Engineer: The target is the PTS glucose transporter subunit IIA from Erysipelotrichales, possibly just one domain of it.

Target sequence: MFKFLKNKSKKKILAPSEGYLMDLKSSKDELFSQKTLGDGFYIKMSDDKVYSPINGVVVSVFPTNHAFCIKGHNGEEIMVHIGVDTNLLNNGVIESKFKKGDEISEGDLLAEINLEEFKRLRIDAEVYVFILNNLEIDKDYRNDKSYVYDGDCILEMKE

Starting nanobody, numbered sequentially along the chain: QVQLQESGGGLVQPGGSLRLSCAASGDTSGLLLMGWYRQSPGKQRELVATIFFAGATNHVYSVKGRFTISRENAKNAWYLQMNSLKPEDTGVYYCHAADFNLKQSWGQGTQVTVSS

Modelled complex:
Amino acid sequence: MFKFLKNKSKKKILAPSEGYLMDLKSSKDELFSQKTLGDGFYIKMSDDKVYSPINGVVVSVFPTNHAFCIKGHNGEEIMVHIGVDTNLLNNGVIESKFKKGDEISEGDLLAEINLEEFKRLRIDAEVYVFILNNLEIDKDYRNDKSYVYDGDCILEMKE
Amino acid sequence: QVQLQESGGGLVQPGGSLRLSCAASGDTSGLLLMGWYRQSPGKQRELVATIFFAGATNHVYSVKGRFTISRENAKNAWYLQMNSLKPEDTGVYYCHAADFNLKQSWGQGTQVTVSS
């Protein structure tokens, strides 16, 4: 029993990308900034790779790979959303090997974006993480405008 | 395109209950979230509760524990059960949906009045 409590790590939400971590209030999208999708954060990406912030199962993939819903094994329900003003991204701009039903581990390469196409389409290279259910935060490491690396722990959720 | 129609509003005494219903028609296969907003006189429209396509729910603090959002996929409907109503809950309640491209749809609104 004692070992299980020690090995039962907290529900961690990791940074999905390298870049500048931002408070949701700064988002230009009203649904995001008003937390209609829940609490979370976003990153102004410095790289073209998006990694899974949790361990779980992919329960939805949006048609152009611009968003993924992942259900964590401990009840976390999150969305990873890539970009804002994504009015009909073309296929191939965001690539992913993951589909509905796939297992995914934190740190797995979830998606890869074509930064030149984002620039051409005038879409900011930003990745959002939303906590879709009412989980309480235990430890909050969010520091607005700080630089983070993919895999850095940003939030620990209460069990 | 999704069309939304609310029902179930009315006049209720403090401490009472109401259940709001939202019926969705049109292409409902692409909905990411469904929810409720409300607008009190002289105030901006505010979020009340959201239910996501995968079942997650989120309620604002002022209604948490009193209001419960739920859905019935077979009927393309979602509901707001409102218990322990207070005068400050008075307002027009709008059902709301957004698709996976974040395109929003709104109902026409239903009046909820909590008064003696």

Analyst: All structures and effects on binding here are computed estimates, not measurements.

Engineer: Relative to the starting design, would T50W be expected to raise or lower binding?

Analyst: Lower it, most likely. The binder's Thr50, in CDR2, only grazes the target's Thr36. With tryptophan there, the complex cannot be modelled with confidence. The large ring may not fit, but that is an inference, and the starting design remains the running best.

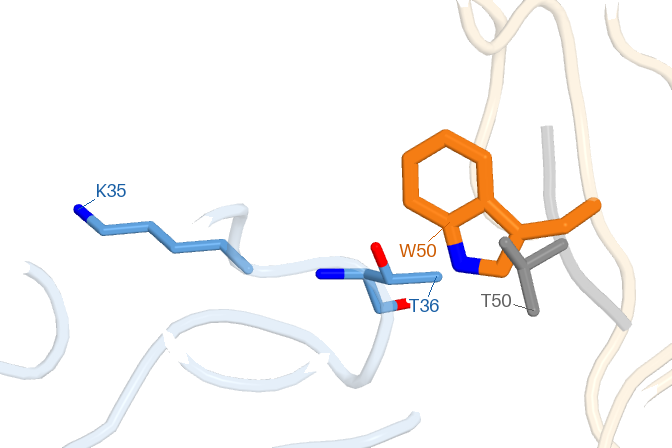
Close-up of T50W near the target's Lys35 and Thr36, with the old side chain gray, the new one orange and target residues blue. Only one of the repeated predictions is pictured each time, with dashes for its possible hydrogen bonds; the discussion ignores those that don't recur across predictions.

Engineer: Could F52W weaken the interaction with the target?

Analyst: Yes, it likely weakens it greatly. Phe52, in the binder's CDR2, rests against the target's Leu37 and Leu132, a good hydrophobic match. The tryptophan mutant has no reliable placement, so I can only suggest that the bigger ring outgrows the space. Phe52 stays.

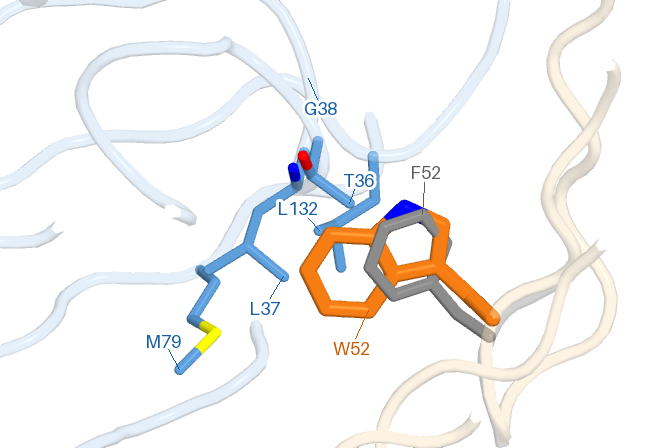
Close-up of F52W with the target's Thr36, Leu37, Gly38, Met79 and Leu132.

Engineer: I'm thinking about F53D for the binder. Worth it?

Analyst: Probably, yes. A large gain in binding is predicted. Phe53, in CDR2, lies against the target's Ser60 and Cys69, whereas aspartate makes no lasting contact. The binder's Leu47 also leaves the target's Thr36. Those losses don't explain a gain; perhaps the ring was an awkward fit and a small polar residue lets the loop settle. This mutant becomes the running best.

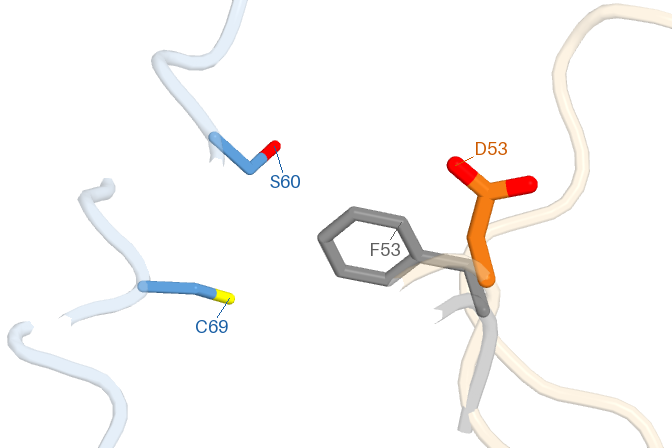
Close-up of F53D with the target's Ser60 and Cys69.

Engineer: Relative to the running best, is T50N predicted to raise or lower binding?

Analyst: Lower it sharply, most likely. Like threonine, asparagine just brushes the target's Thr36, but contacts elsewhere suffer. The binder's Leu33 comes off the target's Leu37, and the binder's Asn58 and His59 backbone lose their hydrogen bonds to the target's Asn134. Threonine's compact, branched shape may help position its neighbours, and it stays.

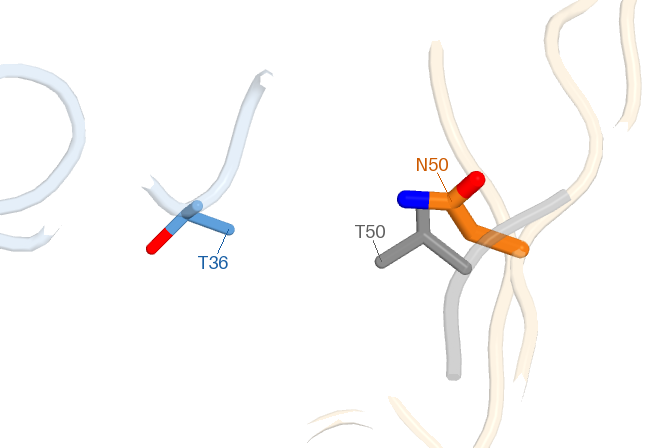
Close-up of T50N with the target's Thr36.

Engineer: Could T57K weaken the interaction?

Analyst: Unlikely; it should stay similar. Whether threonine or lysine, this CDR2 residue only skirts the target's Leu132, Asn133 and Asn134. The added charge seems to find no partner, and the running best is unchanged.

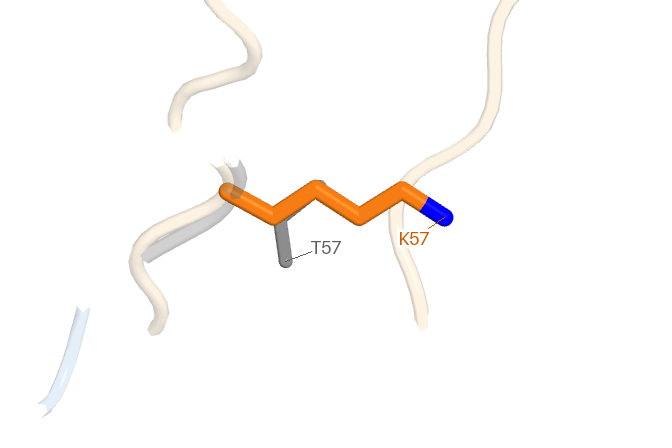
Close-up of T57K, with no target residue near enough to be drawn.

Engineer: What about A54V? Is that worth making?

Analyst: Probably, yes. Binding is predicted to rise. Ala54, in CDR2, scarcely reaches the target's Val59, while valine nestles against both Val59 and Cys69. The binder's Leu33 and Leu47 also gain contact with the target's Thr36, and the binder's Thr50 forms a hydrogen bond to that residue's backbone. The extra methyl groups plausibly fill a nonpolar gap and seat the loop better. A54V joins F53D in the running best.

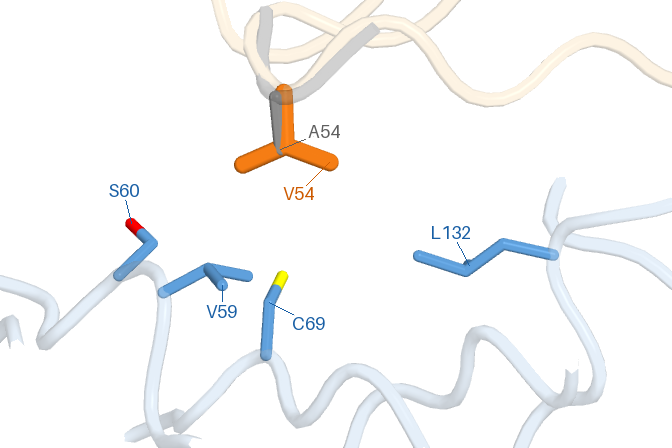
Close-up of A54V with the target's Val59, Ser60, Cys69 and Leu132.

Engineer: Would N58R be expected to raise or lower binding?

Analyst: Neither; it would likely leave binding unchanged. Asn58, in CDR2, hydrogen-bonds to the target's Asn134. Arginine instead reaches the backbone of the target's Lys35 and Thr36 with hydrogen bonds, and lies along Gly38, Leu132, Asn133 and Asn134. However, the binder's Leu33, Leu47 and Thr50 give up their newly gained hold on Thr36. It looks like an even trade, so Asn58 stays.

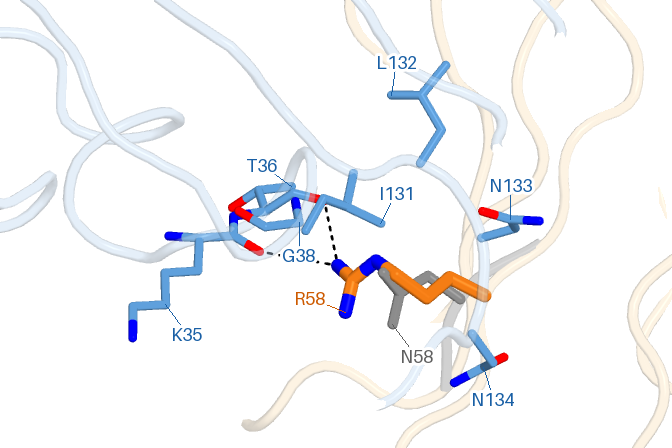
Close-up of N58R with the target's Lys35, Thr36, Gly38 and Ile131 through Asn134.

Engineer: Could F52G weaken the interaction?

Analyst: Yes, a large loss is predicted. Glycine removes the ring that covers the target's Leu37 and Leu132, and the resulting arrangement is too uncertain to read contacts from. Since tryptophan also fares badly, this spot probably needs a side chain of a particular size. The change is dropped.

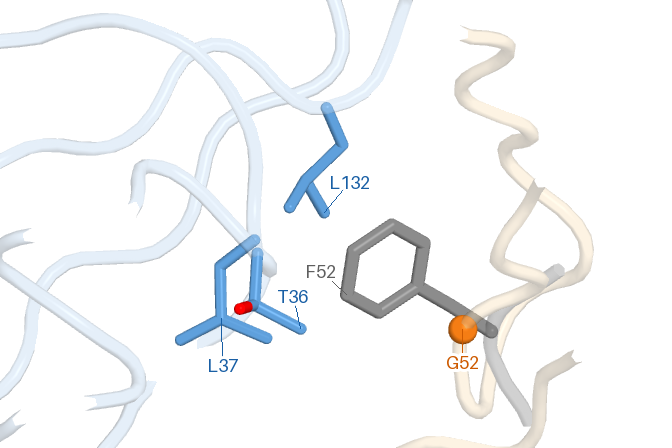
Close-up of F52G with the target's Thr36, Leu37 and Leu132.

Engineer: I'm considering L102W. Worth it?

Analyst: Not for binding; no change is expected. Leu102, in CDR3, sits against the target's Leu31 and Phe32. Tryptophan keeps these, extends to Leu37, Phe62, Met79 and His81, and hydrogen-bonds to His81. The binder's Asn58 also presses closer to the target's Asn134. But the binder's Leu32 loses the target's Met79, and its Leu33 loses Thr36 and Leu37. The ring seems to take over surface that CDR1 already covered, so Leu102 stays.

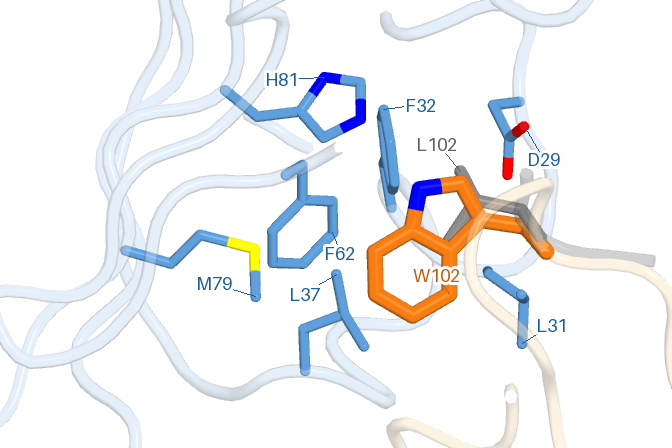
Close-up of L102W with target residues including Leu31, Phe32, Leu37, Phe62, Met79 and His81.

Engineer: Relative to the running best, would L102I be expected to raise or lower binding?

Analyst: Lower it, most likely. Isoleucine meets the target's Leu31 and Phe32 just as leucine does, and the binder's Asn101 even gains a hydrogen bond to the target's Thr86. The contacts don't account for the drop. Branching next to the backbone, which leucine and tryptophan both lack, may suit this position poorly. Leucine is kept.

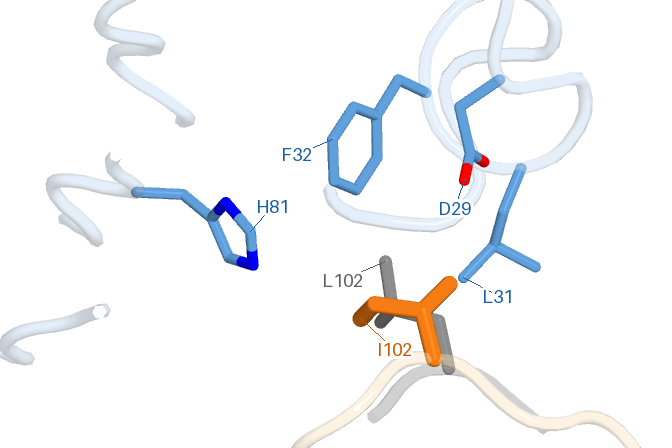
Close-up of L102I with the target's Asp29, Leu31, Phe32 and His81.

Engineer: Could T50P weaken the interaction?

Analyst: Yes, it likely weakens it a great deal. Proline has no hydroxyl or backbone NH to donate, and Thr50's hydrogen bond to the target's Thr36 backbone gives way to a glancing touch. The binder's Leu33 leaves Thr36 too, and its His59 backbone loses the bond to the target's Asn134, though its Asn101 gains one to the target's Thr86. Tryptophan and asparagine fared poorly before Thr50 made its bond, so shape probably matters as well. Thr50 stays.

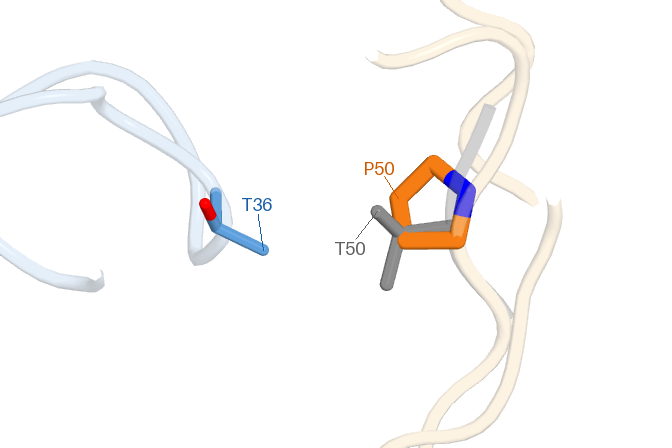
Close-up of T50P with the target's Thr36.

Engineer: Is N101D worth making?

Analyst: Not for binding, which is predicted to stay about level. Asparagine and aspartate at this CDR3 position both lean on the target's Asn87, as their similar shapes would suggest. The binder's Phe100 loses a backbone hydrogen bond to the target's His66, with no evident net cost. The running best keeps Asn101.

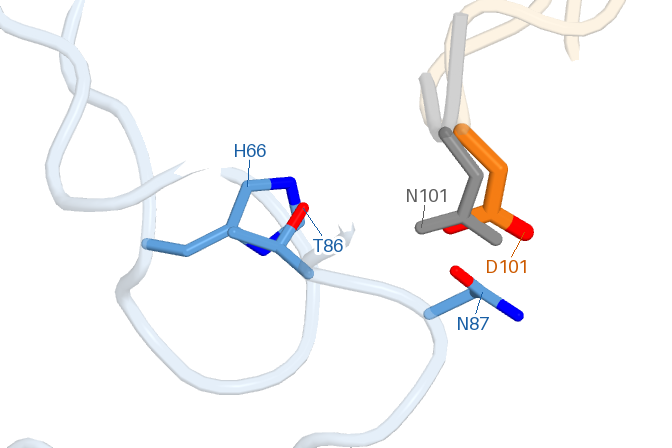
Close-up of N101D with the target's His66, Thr86 and Asn87.

Engineer: Would L32K be expected to raise or lower binding?

Analyst: Raise it, most likely. Leu32, in CDR1, touches the target's Phe62 and Met79, and lysine keeps only Phe62. The binder's Leu33 loses the target's Thr36, while its Asn101 gains the hydrogen bond to the target's Thr86. That bond also appears in poorer mutants, so the contacts leave the gain unexplained. Lysine's carbon chain may serve against the ring while its charged tip stays in water. The running best now carries L32K+F53D+A54V.

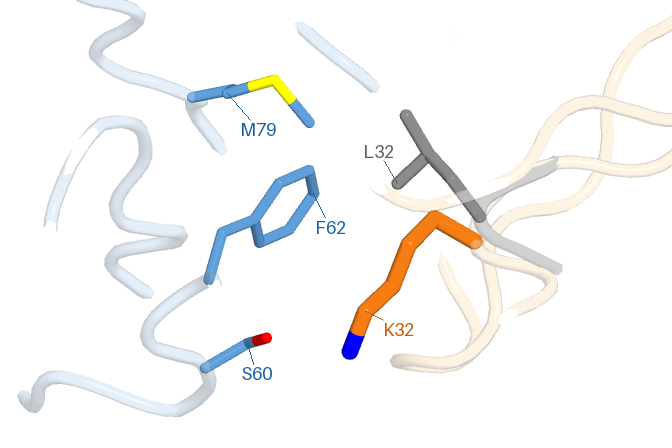
Close-up of L32K with the target's Ser60, Phe62 and Met79.

Engineer: Could F52H weaken the interaction?

Analyst: Yes, it likely does. Histidine keeps the target's Leu132 but trades Leu37 for Met79. The binder's Thr50 loses its bond to the target's Thr36 backbone, although its Leu33 regains contact with that residue. At the target's Asn134, the binder's Lys64 drops away while its Asn58 packs closer. A smaller, more polar ring is probably an imperfect match for the leucines, so Phe52 stays.

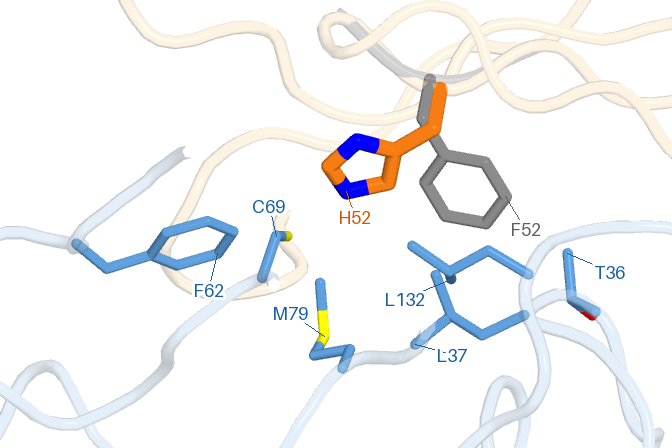
Close-up of F52H with the target's Thr36, Leu37, Phe62, Cys69, Met79 and Leu132.

Engineer: How about T57K on the current running best? Worth it?

Analyst: Not for binding; again no change is expected. Lysine, like threonine, stays at the fringe of the target's Leu132, Asn133 and Asn134. The intervening changes apparently give it nothing new to engage, and it is not carried forward.

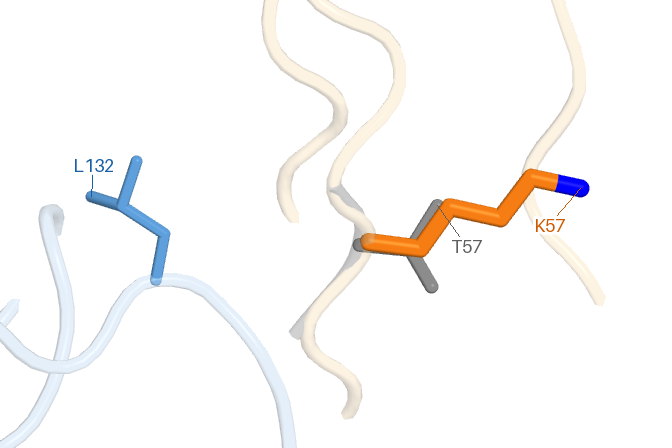
Close-up of T57K with the target's Leu132.

Engineer: Relative to the running best, is F52L predicted to raise or lower binding?

Analyst: Lower it substantially, most likely. Leucine still meets the target's Leu132 but no longer reaches Leu37, so being hydrophobic is apparently not enough. Histidine's predicted loss is milder than those of leucine, glycine and tryptophan, which suggests a need for a flat ring of about phenylalanine's size. Phe52 is kept.

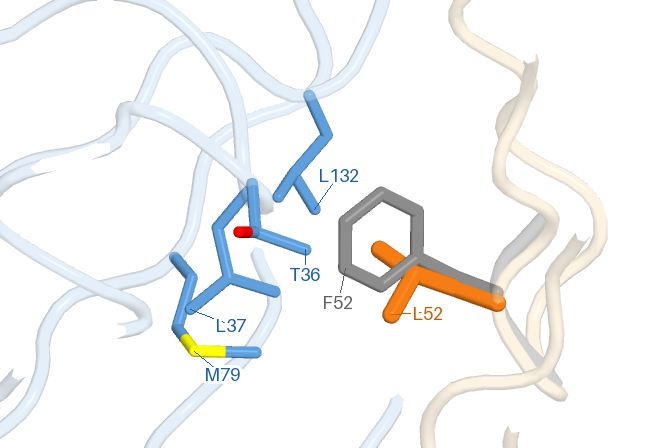
Close-up of F52L with the target's Thr36, Leu37, Met79 and Leu132.

Engineer: Could F100L weaken the interaction?

Analyst: Yes, a large drop is predicted. Phe100, in CDR3, lies against the target's Phe62 and Pro63, and its backbone hydrogen-bonds to His66. Leucine retains only Pro63, and the binder's Asn101 loses its bond to the target's Thr86. The contact between aromatic rings probably anchors this loop, so Phe100 stays.

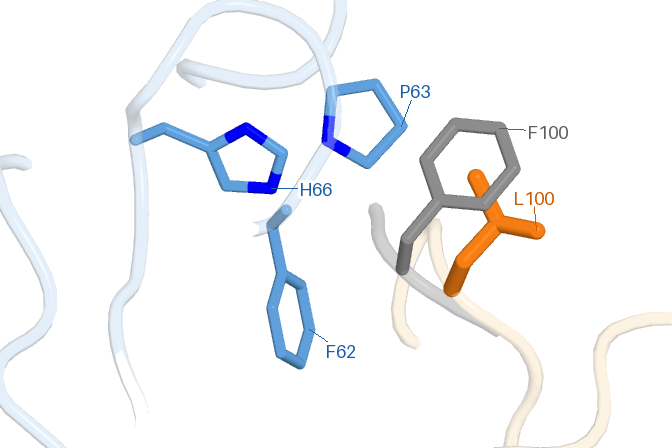
Close-up of F100L with the target's Phe62, Pro63 and His66.

Engineer: Which design comes out best overall?

Analyst: The one carrying L32K+F53D+A54V. It is predicted to bind far better than the starting design, with a confidently modelled interface.

Final sequence: QVQLQESGGGLVQPGGSLRLSCAASGDTSGLKLMGWYRQSPGKQRELVATIFDVGATNHVYSVKGRFTISRENAKNAWYLQMNSLKPEDTGVYYCHAADFNLKQSWGQGTQVTVSS

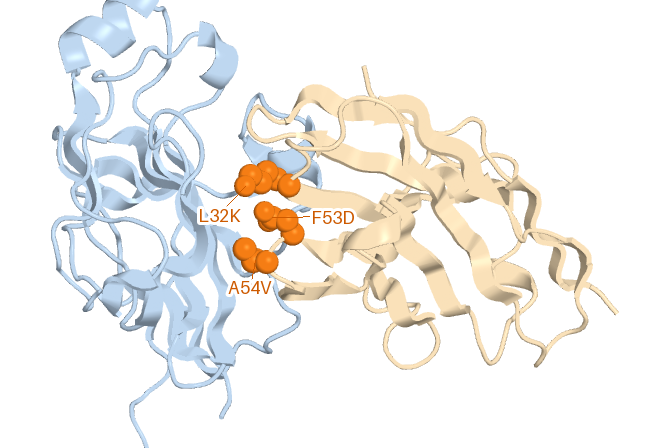
The whole final complex, with the target pale blue, the binder pale orange and the side chains that differ from the start as orange spheres.

Engineer: What does this target want from a binder?

Analyst: The predictions favor well-fitted hydrophobic side chains, above all the binder's Phe52 against the target's Leu37 and Leu132, and its Phe100 against Phe62 and Pro63. They also favor valine at binder position 54, facing the target's Val59 and Cys69, and leucine at 102, facing Leu31 and Phe32.

Among polar residues, they favor threonine at binder position 50, bonded to the target's Thr36 backbone, along with aspartate over phenylalanine at 53 and lysine over leucine at 32. In the final model, the binder's Tyr37 also hydrogen-bonds to the target's Thr36, and its Asn58 and His59 backbone to Asn134.

They argue against replacing Thr50, Phe52 or Phe100, and against isoleucine at 102. The changes tried at binder positions 57, 58 and 101 appear neutral. Long side chains such as Arg58 and Trp102 reach more of the target, but bring no predicted gain when their neighbours lose contact in exchange.